# Covering an acidic, tyrosine-rich face of an immunity protein

The surface at stake mixes a few exposed β-strands with the loops beside them. It is strongly acidic, but tyrosines, a tryptophan and a phenylalanine give it greasy patches, and one arginine sits in the middle as an island of positive charge. It belongs to immunity protein 8 of a polymorphic toxin system, from an unclassified *Microbacterium*. The binder is a 92-residue helical minibinder that lays its first two helices, and the loop joining them, across this face. All structures and all effects on binding described here were computed from models, and none has been tested at the bench.

Target sequence: MKLDSGVITAELRYIYSTDIDVDTYRSPTPDDDGQWIRLIVGPKDALGEESLDVLVCTSHWLAREIRDNGPRLVRHTLLMPEFDIHTAEAILRREVEKATGETWEDVAQSLVQTGYWEFDSYRP

Starting binder sequence: DRRERRRRTEKQIKKFLRILRVQARKINRMQRRKRFVNIERLKIQKERLERLIRRIESLKERNPSFAPELEKLIEFARKLLRRIKKLIREVQ

Co-folded model of the target and the binder:
Amino acid sequence: MKLDSGVITAELRYIYSTDIDVDTYRSPTPDDDGQWIRLIVGPKDALGEESLDVLVCTSHWLAREIRDNGPRLVRHTLLMPEFDIHTAEAILRREVEKATGETWEDVAQSLVQTGYWEFDSYRP
Amino acid sequence: DRRERRRRTEKQIKKFLRILRVQARKINRMQRRKRFVNIERLKIQKERLERLIRRIESLKERNPSFAPELEKLIEFARKLLRRIKKLIREVQ
């Protein structure tokens, strides 16, 4: 495969969670659930890999989180009426695959808007 | 049935290994660029790794025939946890 067009597109390779098995998980409370999902992304048809963290949750879960732990600035969150990992993956794939650019580094940097990257804060 | 249960366990072991390898690569990148590391994200990764270790231990309890393989995964995860804890101290 020859990739000399000058435009690189992000691809969602797979997802996983450290807390649940995304292939088998069925939420016991679909209207009140929240799970951190790690996205493995890379350039389409090429080598390269980054990982981004996204919170996938319902409004009831988020309301309880805020009640228990106080106010928070909500970022990098997919809010769903009912928790459904397959629907979440499809939505996240669409968002990831909109990212394009001249270099993989530029594309990966733009994906910080979708999910938490380990370097999305600068500490002097 | 026993064959299918064995296949599911082997698949889960491969999934855990993949997760730990990704975490190791993230730790390596953070160690090289400590001044850009988000400390709150690092603390969250520590907590997730602690929960992951408990998941691997639970799988080992349910599947004694895989104990040697699962003990290797647990040791790998514990080494990563020590690296995260050290990195947290260095970044604070």
């Amino acid at each position: 495969m020859k990739l000399d067009s000058g435009v690189i597109t992000a691809e969602l390779r797979y997802i996983y969670s450290t807390d649940i098995d995304v292939d088998t998980y069925r939420s016991p409370t679909p209207d009140d659930d929240g799970q951190w999902i790690r996205l493995i992304v890379g350039p389409k048809d090429a080598l390269g890999e980054e990982s981004l963290d996204v919170l996938v949750c319902t409004s009831h879960w988020l309301a309880r989180e805020i009640r228990d732990n106080g106010p928070r600035l909500v970022r990098h969150t997919l809010l769903m009426p009912e928790f459904d990992i397959h629907t979440a993956e499809a939505i996240l794939r669409r968002e990831v695959e909109k990212a394009t650019g001249e270099t993989w580094e530029d594309v990966a940097q733009s994906l910080v808007q979708t999910g938490y990257w380990e370097f999305d804060s600068y500490r002097p | 049935d026993r064959r299918e249960r064995r296949r599911r366990t082997e698949k889960q072991i491969k999934k855990f290994l993949r997760i730990l390898r990704v975490q190791a690569r993230k730790i390596n990148r953070m160690q090289r660029r400590k001044r850009f590391v988000n400390i709150e994200r690092l603390k969250i990764q520590k907590e997730r790794l602690e929960r992951l270790i408990r998941r691997i231990e639970s799988l080992k309890e349910r599947n004694p025939s895989f104990a040697p393989e699962l003990e290797k995964l647990i040791e790998f995860a514990r080494k990563l946890l020590r690296r995260i804890k050290k990195l947290i101290r260095e970044v604070q």

On the target, the strands supply Tyr14, Tyr16, Arg38 (the basic island), Ile40, Glu50, Ser51 and Asp53. One loop carries Thr18, Asp19, Asp21 and Asp23, and another runs from Tyr116 to Tyr122. The binder answers mostly with arginines and lysines. Each design below changed one binder residue in the reference, meaning the best design so far.

## Val91→Asn

This change sat near the end of the binder's third helix, and the design was a far poorer predicted binder, so the starting design stayed the reference. Val91 had made no steady contact with the target, and with Asn91 the model no longer placed the binder confidently. The contacts do not explain so large a drop.

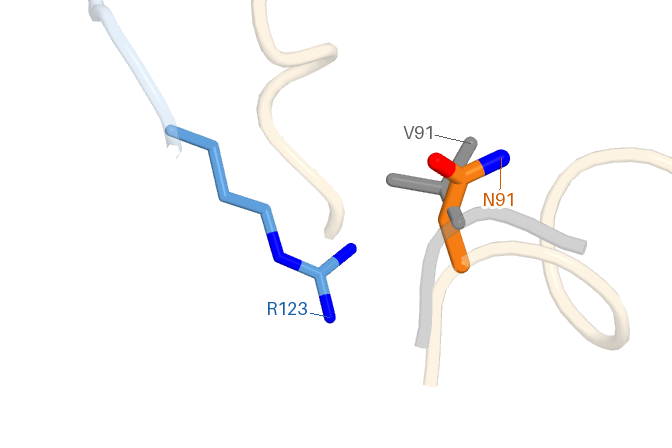
Val91→Asn, with the variant laid onto the earlier design's pose; old side chain gray, new one orange, target residue Arg123 blue. The close-ups each come from a single predicted structure, whose polar contacts are dashed; some don't hold up in repeat predictions, and the text doesn't count them.

## Arg51→Tyr

Position 51 lies on the binder's second helix, facing the target's acidic loop. The design ranked far lower than the reference and was set aside. Arg51 had formed a salt bridge with the target's Asp19 and packed against it; with Tyr51, the binder again had no trustworthy placement. A likely reason is that tyrosine, though large, has no positive charge to offer Asp19.

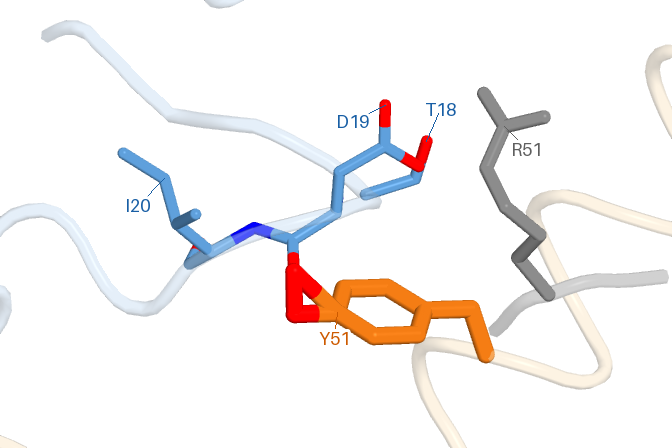
Arg51→Tyr, shown with target residues Thr18, Asp19 and Ile20.

## Gln23→Trp

Here a mid-sized polar residue in the middle of helix 1 became a large aromatic one. The design was a far better predicted binder and became the new reference. Gln23 had hydrogen-bonded to the target's Arg38, whereas Trp23 packed over Arg38 and Thr18. Nearby, the binder's Arg29 gained a salt bridge with Glu49, and Gln45 gained hydrogen bonds to Arg38 and Asp53. The broader surface of tryptophan may have covered this patch more fully than glutamine did.

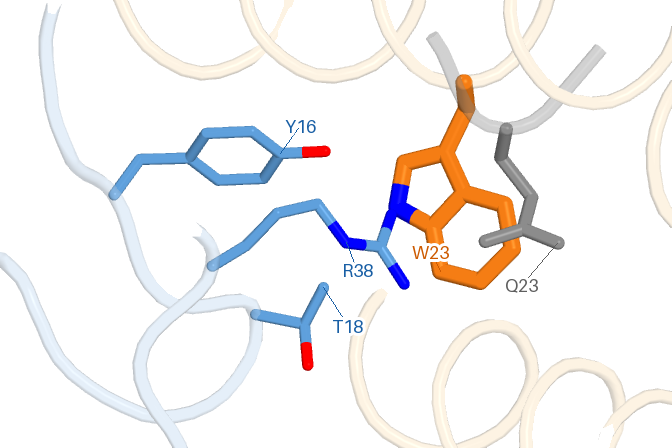
Gln23→Trp, shown with target residues Tyr16, Thr18 and Arg38.

## Phe36→Met

Phe36 closes helix 1, just before the loop. Changing it to methionine made a far poorer predicted binder, and the Trp23 design remained the reference. Phe36 had packed on the target's Phe119 and Tyr122 while its backbone hydrogen-bonded to the backbone of Asp120. Met36 kept Phe119, swapped Tyr122 for Arg123 and lost the backbone bond. Val37 also let go of Phe119, and Arg29 lost its salt bridge with Glu49. The lost backbone bond suggests that this end of the helix had shifted, which may matter more than the side chain itself.

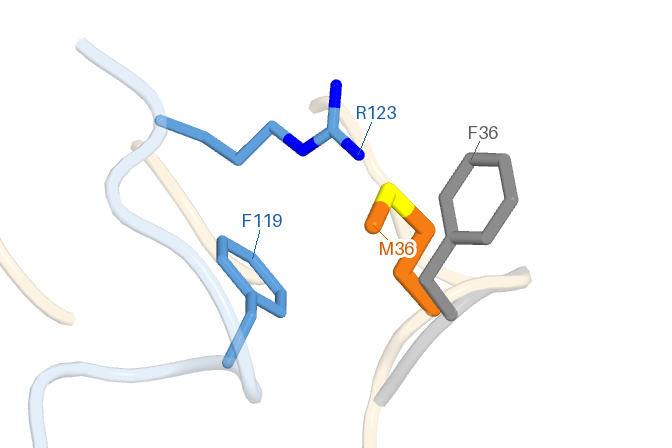
Phe36→Met, with the old binder laid onto the new pose, shown with target residues Phe119 and Arg123.

## Val22→Ile

This change added a single carbon to a nonpolar side chain on helix 1. The design ranked higher than the reference and replaced it. Ile22 packed on the same three target residues as Val22: Tyr14, Tyr16 and Ile40. Elsewhere, the binder's Arg55 gained a hydrogen bond to the backbone of Ser17, and Lys15 and Arg48 gained packing on Asp23 and Thr18. The slightly larger side chain probably filled the greasy patch a little better.

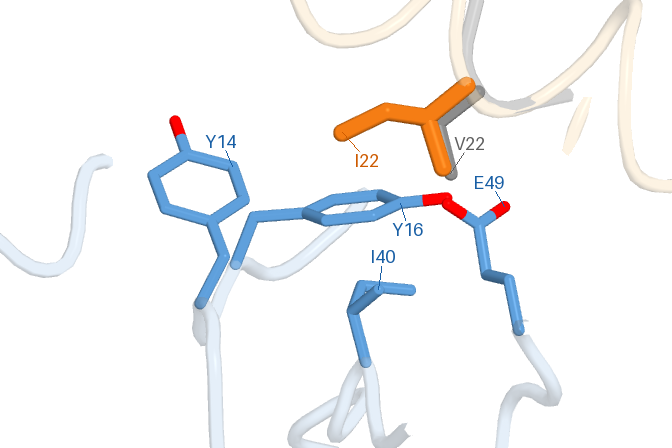
Val22→Ile, shown with target residues Tyr14, Tyr16, Ile40 and Glu49.

## Asn38→Met

Asn38 sits in the loop between the first two helices. With methionine there, the design was a far poorer predicted binder, and the reference did not change. The backbone of Asn38 had hydrogen-bonded to the backbone of the target's Glu118; Met38 made no steady contact at all. The disturbance reached far along helix 1, where Lys15 lost its salt bridge with Asp21 and Ile22 lost Tyr14, although Arg18 and Arg25 gained polar contacts with Glu49. A long nonpolar side chain probably suits this polar loop badly.

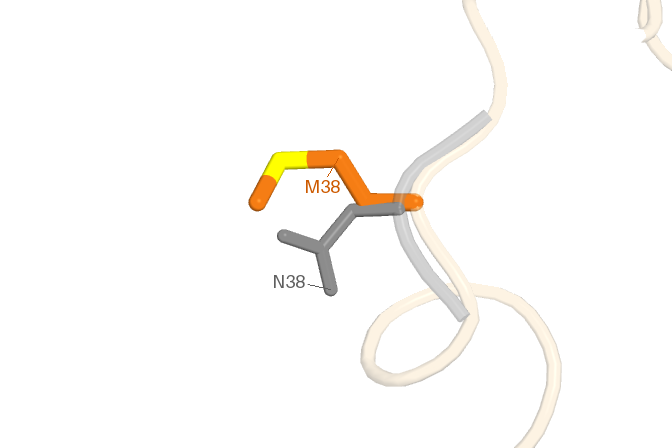
Asn38→Met, with the old binder laid onto the new pose; no target residue lies close enough to be drawn.

## Met30→Trp

Met30, on helix 1, packed on the target's Glu118 and Phe119. The tryptophan design ranked lower than the reference, which was kept. Trp30 still touched Glu118 but not Phe119, and two neighboring arginines lost salt bridges: Arg29 with Glu49, and Arg33 with Glu50. Tryptophan's bulk may have pushed its neighbors out of place.

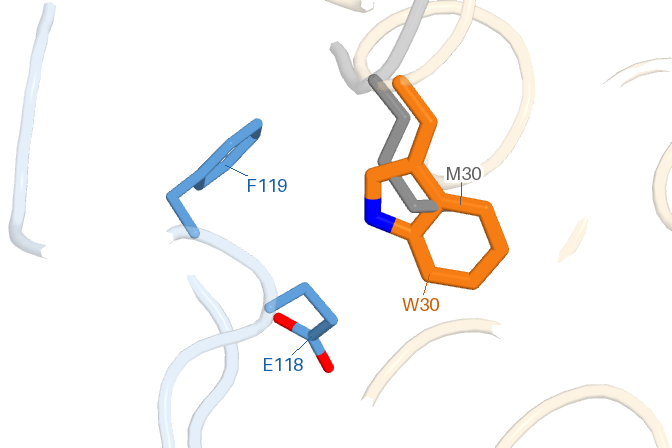
Met30→Trp, shown with target residues Glu118 and Phe119.

## Lys26→Leu

This change removed a positive charge from the center of helix 1. The design was a better predicted binder and became the reference. Lys26 had a salt bridge with the target's Glu118 and a hydrogen bond to Ser51, but it also lay close to Arg38, a like charge. Leu26 kept only packing on Glu118. Meanwhile Trp23 gained a hydrogen bond to Tyr16 and Arg29 one to Ser51, at the cost of some contacts with Thr18, Trp36 and Arg38. Relief from the repulsion by Arg38 may have outweighed the lost salt bridge.

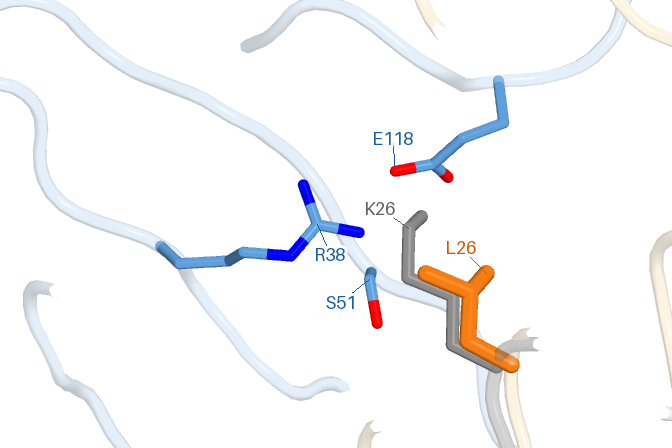
Lys26→Leu, shown with target residues Arg38, Ser51 and Glu118.

## Arg18→Ile

Arg18 lies on helix 1 over the target's Tyr14. Changing it to isoleucine left the predicted binding about level, and the reference was kept. Both side chains packed on Tyr14, and no other contact changed. Since Arg18 had no salt bridge here, its charge was probably not doing much for the interface.

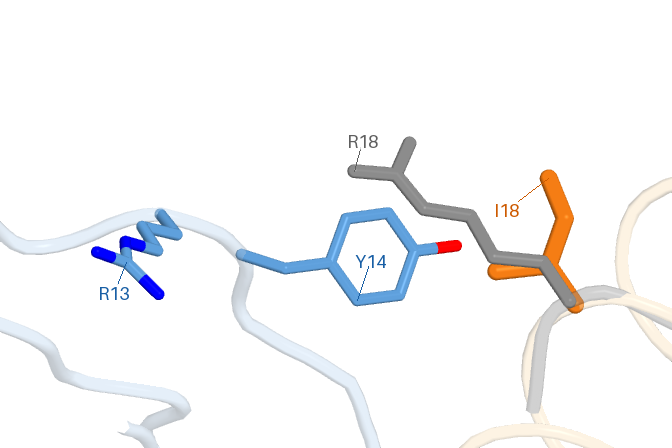
Arg18→Ile, shown with target residues Arg13 and Tyr14.

## Met30→Trp, with Leu26 in place

The same change was made in the newer reference, and again the design was a poorer predicted binder and was not carried forward. This time Trp30 packed on both Glu118 and Phe119 and even hydrogen-bonded to Glu118. Around it, though, hydrogen bonds disappeared: Trp23 to Tyr16, Arg29 to Ser51 and Arg33 to Tyr122. Crowding by the large ring remains a reasonable explanation, since good contacts of its own did not rescue it.

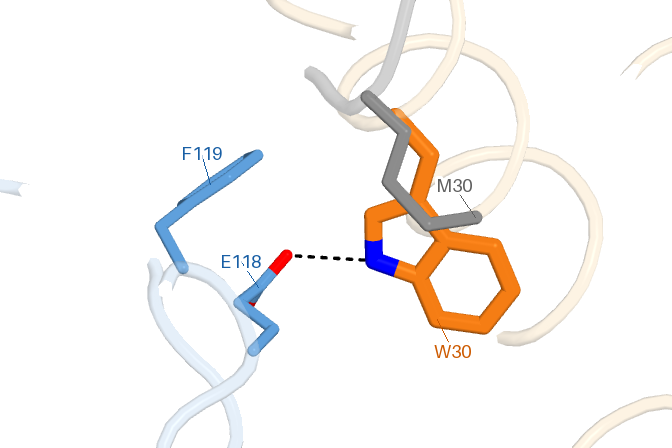
Met30→Trp in the Leu26 design, shown with target residues Glu118 and Phe119.

## Phe36→Met, with Leu26 in place

Repeated in this reference, methionine at position 36 ranked about the same, and the reference stood. Met36 lost packing on Ser121 and Tyr122, and Arg33 lost its contacts with Tyr122, but packing on Phe119 and the backbone bond to Asp120 both survived. That fits the idea that holding the helix end in place matters more than having an aromatic ring there.

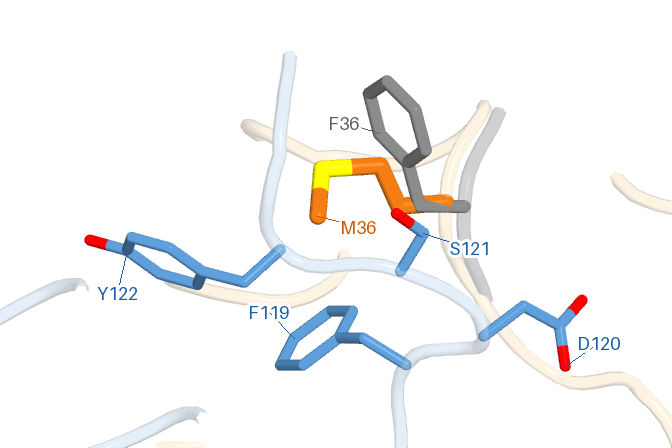
Phe36→Met in the Leu26 design, shown with target residues Phe119, Asp120, Ser121 and Tyr122.

## Phe36→Tyr

Adding a hydroxyl to the ring made almost no difference to the predicted binding, so Phe36 stayed. Tyr36 still packed on Phe119 and Tyr122 and kept the backbone bond to Asp120, giving up only Ser121. The hydroxyl found no new partner on the target, which may be why it brought no gain.

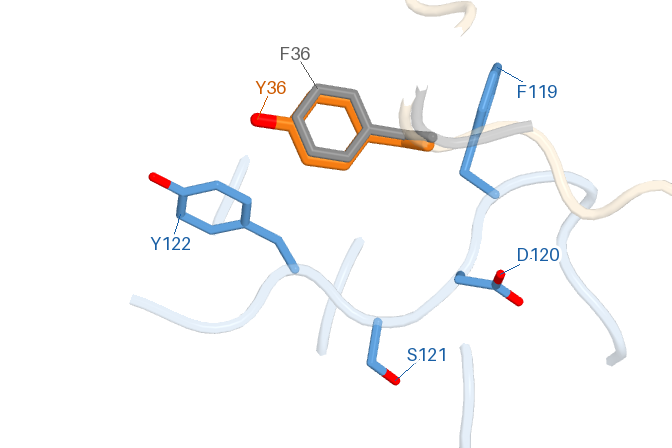
Phe36→Tyr, shown with target residues Phe119, Asp120, Ser121 and Tyr122.

## Arg29→Ala

This change cut a long charged side chain on helix 1 down to a methyl group. The design was a poorer predicted binder, and the reference held. Arg29 had formed salt bridges with the target's Glu49 and Glu50 and hydrogen bonds to Ser51 and the backbone of Glu49. Ala29 kept no more than a slight touch on Phe119. Losing the positive charge beside two glutamates is the likely cause.

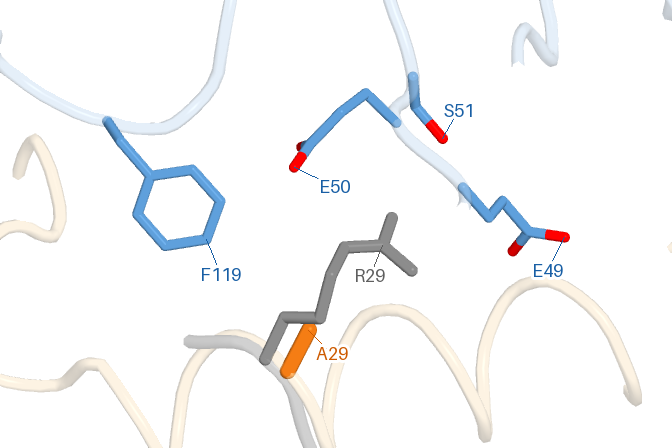
Arg29→Ala, shown with target residues Glu49, Glu50, Ser51 and Phe119.

## Trp23→Glu

Here the large aromatic residue gave way to an acid. The design was neither clearly better nor clearly worse, and Trp23 was retained. Glu23 kept the hydrogen bond to Tyr16, packed on it and formed a salt bridge with Arg38. In exchange, Arg29 lost its bonds to Glu50, Ser51 and the backbone of Glu49, though it gained a salt bridge with Glu118. An acid facing the basic island probably made up for the lost aromatic surface.

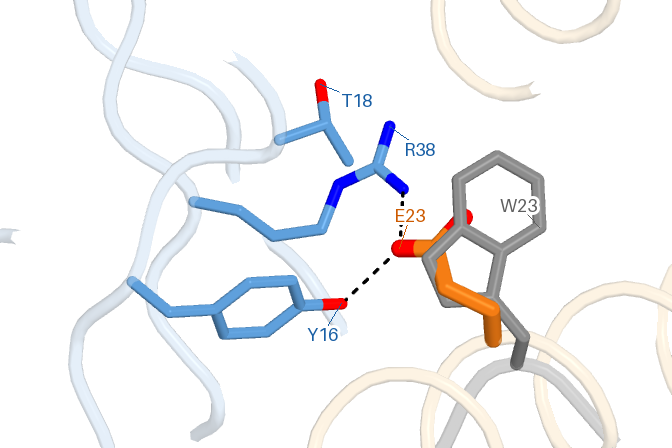
Trp23→Glu, shown with target residues Tyr16, Thr18 and Arg38.

## Arg48→Asp

On helix 2, this change reversed a charge. Predicted binding came out about equal, and the reference was unchanged. Arg48 had bridged to the target's Asp53 while lying near Arg38; Asp48 bridged to Arg38 while lying near Asp53. Both packed on Thr18. One attraction and one repulsion seem simply to have traded places.

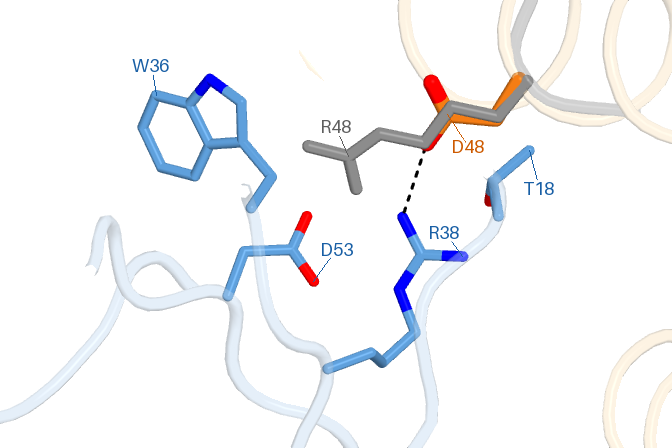
Arg48→Asp, shown with target residues Thr18, Trp36, Arg38 and Asp53.

## Ile22→Tyr

This change put a bulky, partly polar ring where isoleucine had packed on Tyr14 and Ile40. The design ranked far lower than the reference and was rejected. Tyr22 made more contacts of its own, with Tyr16, Ile40, Glu49 and Ser51, but lost Tyr14, while Arg29 and Arg33 lost hydrogen bonds nearby. The ring was probably too large for this spot.

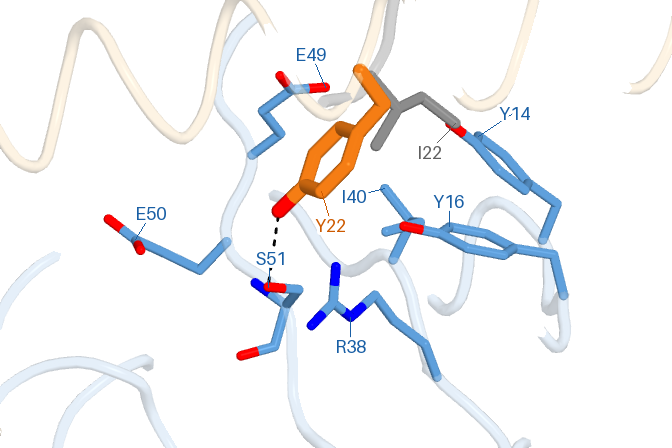
Ile22→Tyr, shown with target residues Tyr14, Tyr16, Arg38, Ile40, Glu49, Glu50 and Ser51.

## The best design

The best predicted binder carried three changes from the start: Val22→Ile, Gln23→Trp and Lys26→Leu. It ranked far higher than the starting design, and its modeled interface was confident.

Final binder sequence: DRRERRRRTEKQIKKFLRILRIWARLINRMQRRKRFVNIERLKIQKERLERLIRRIESLKERNPSFAPELEKLIEFARKLLRRIKKLIREVQ

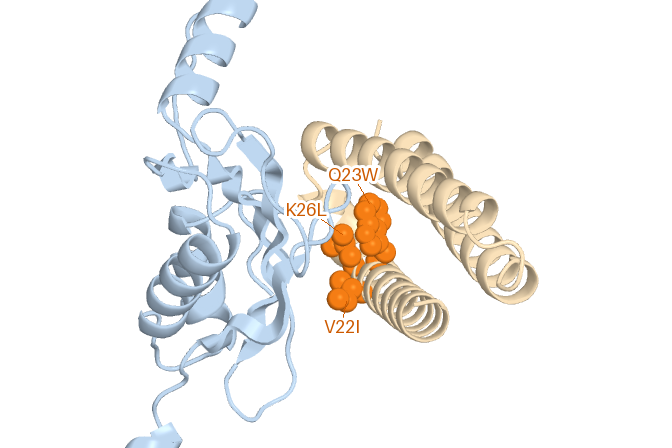
The whole final complex, target pale blue and binder pale orange, with the changed side chains Ile22, Trp23 and Leu26 as orange spheres.

## What this target wants from a binder

The predictions favor positive side chains at the binder's acidic contacts. Arg29, facing Glu49 and Glu50, and Arg51, facing Asp19, were both costly to replace. Lys15, Arg25 and Arg41 made similar salt bridges in the final model, but were never varied.

Near the target's Arg38, positive charge had less to recommend it. Leucine beat lysine at position 26, and aspartate matched arginine at 48. Position 23 accepted either tryptophan or glutamate, and tryptophan clearly outranked the original glutamine.

Over Tyr14 and Ile40, position 22 favored a compact nonpolar side chain: isoleucine did better than valine, and tyrosine much worse. Position 18 needed only packing on Tyr14. At position 30, methionine outranked tryptophan in both settings.

Where helix 1 meets the loop, the backbone bonds to Asp120 and Glu118 look worth protecting. Position 36 tolerated tyrosine, and methionine too when the bond to Asp120 held, while methionine at 38 was strongly disfavored. Asn91 was also heavily penalized, for reasons the contacts leave open, so even positions away from the interface deserve caution.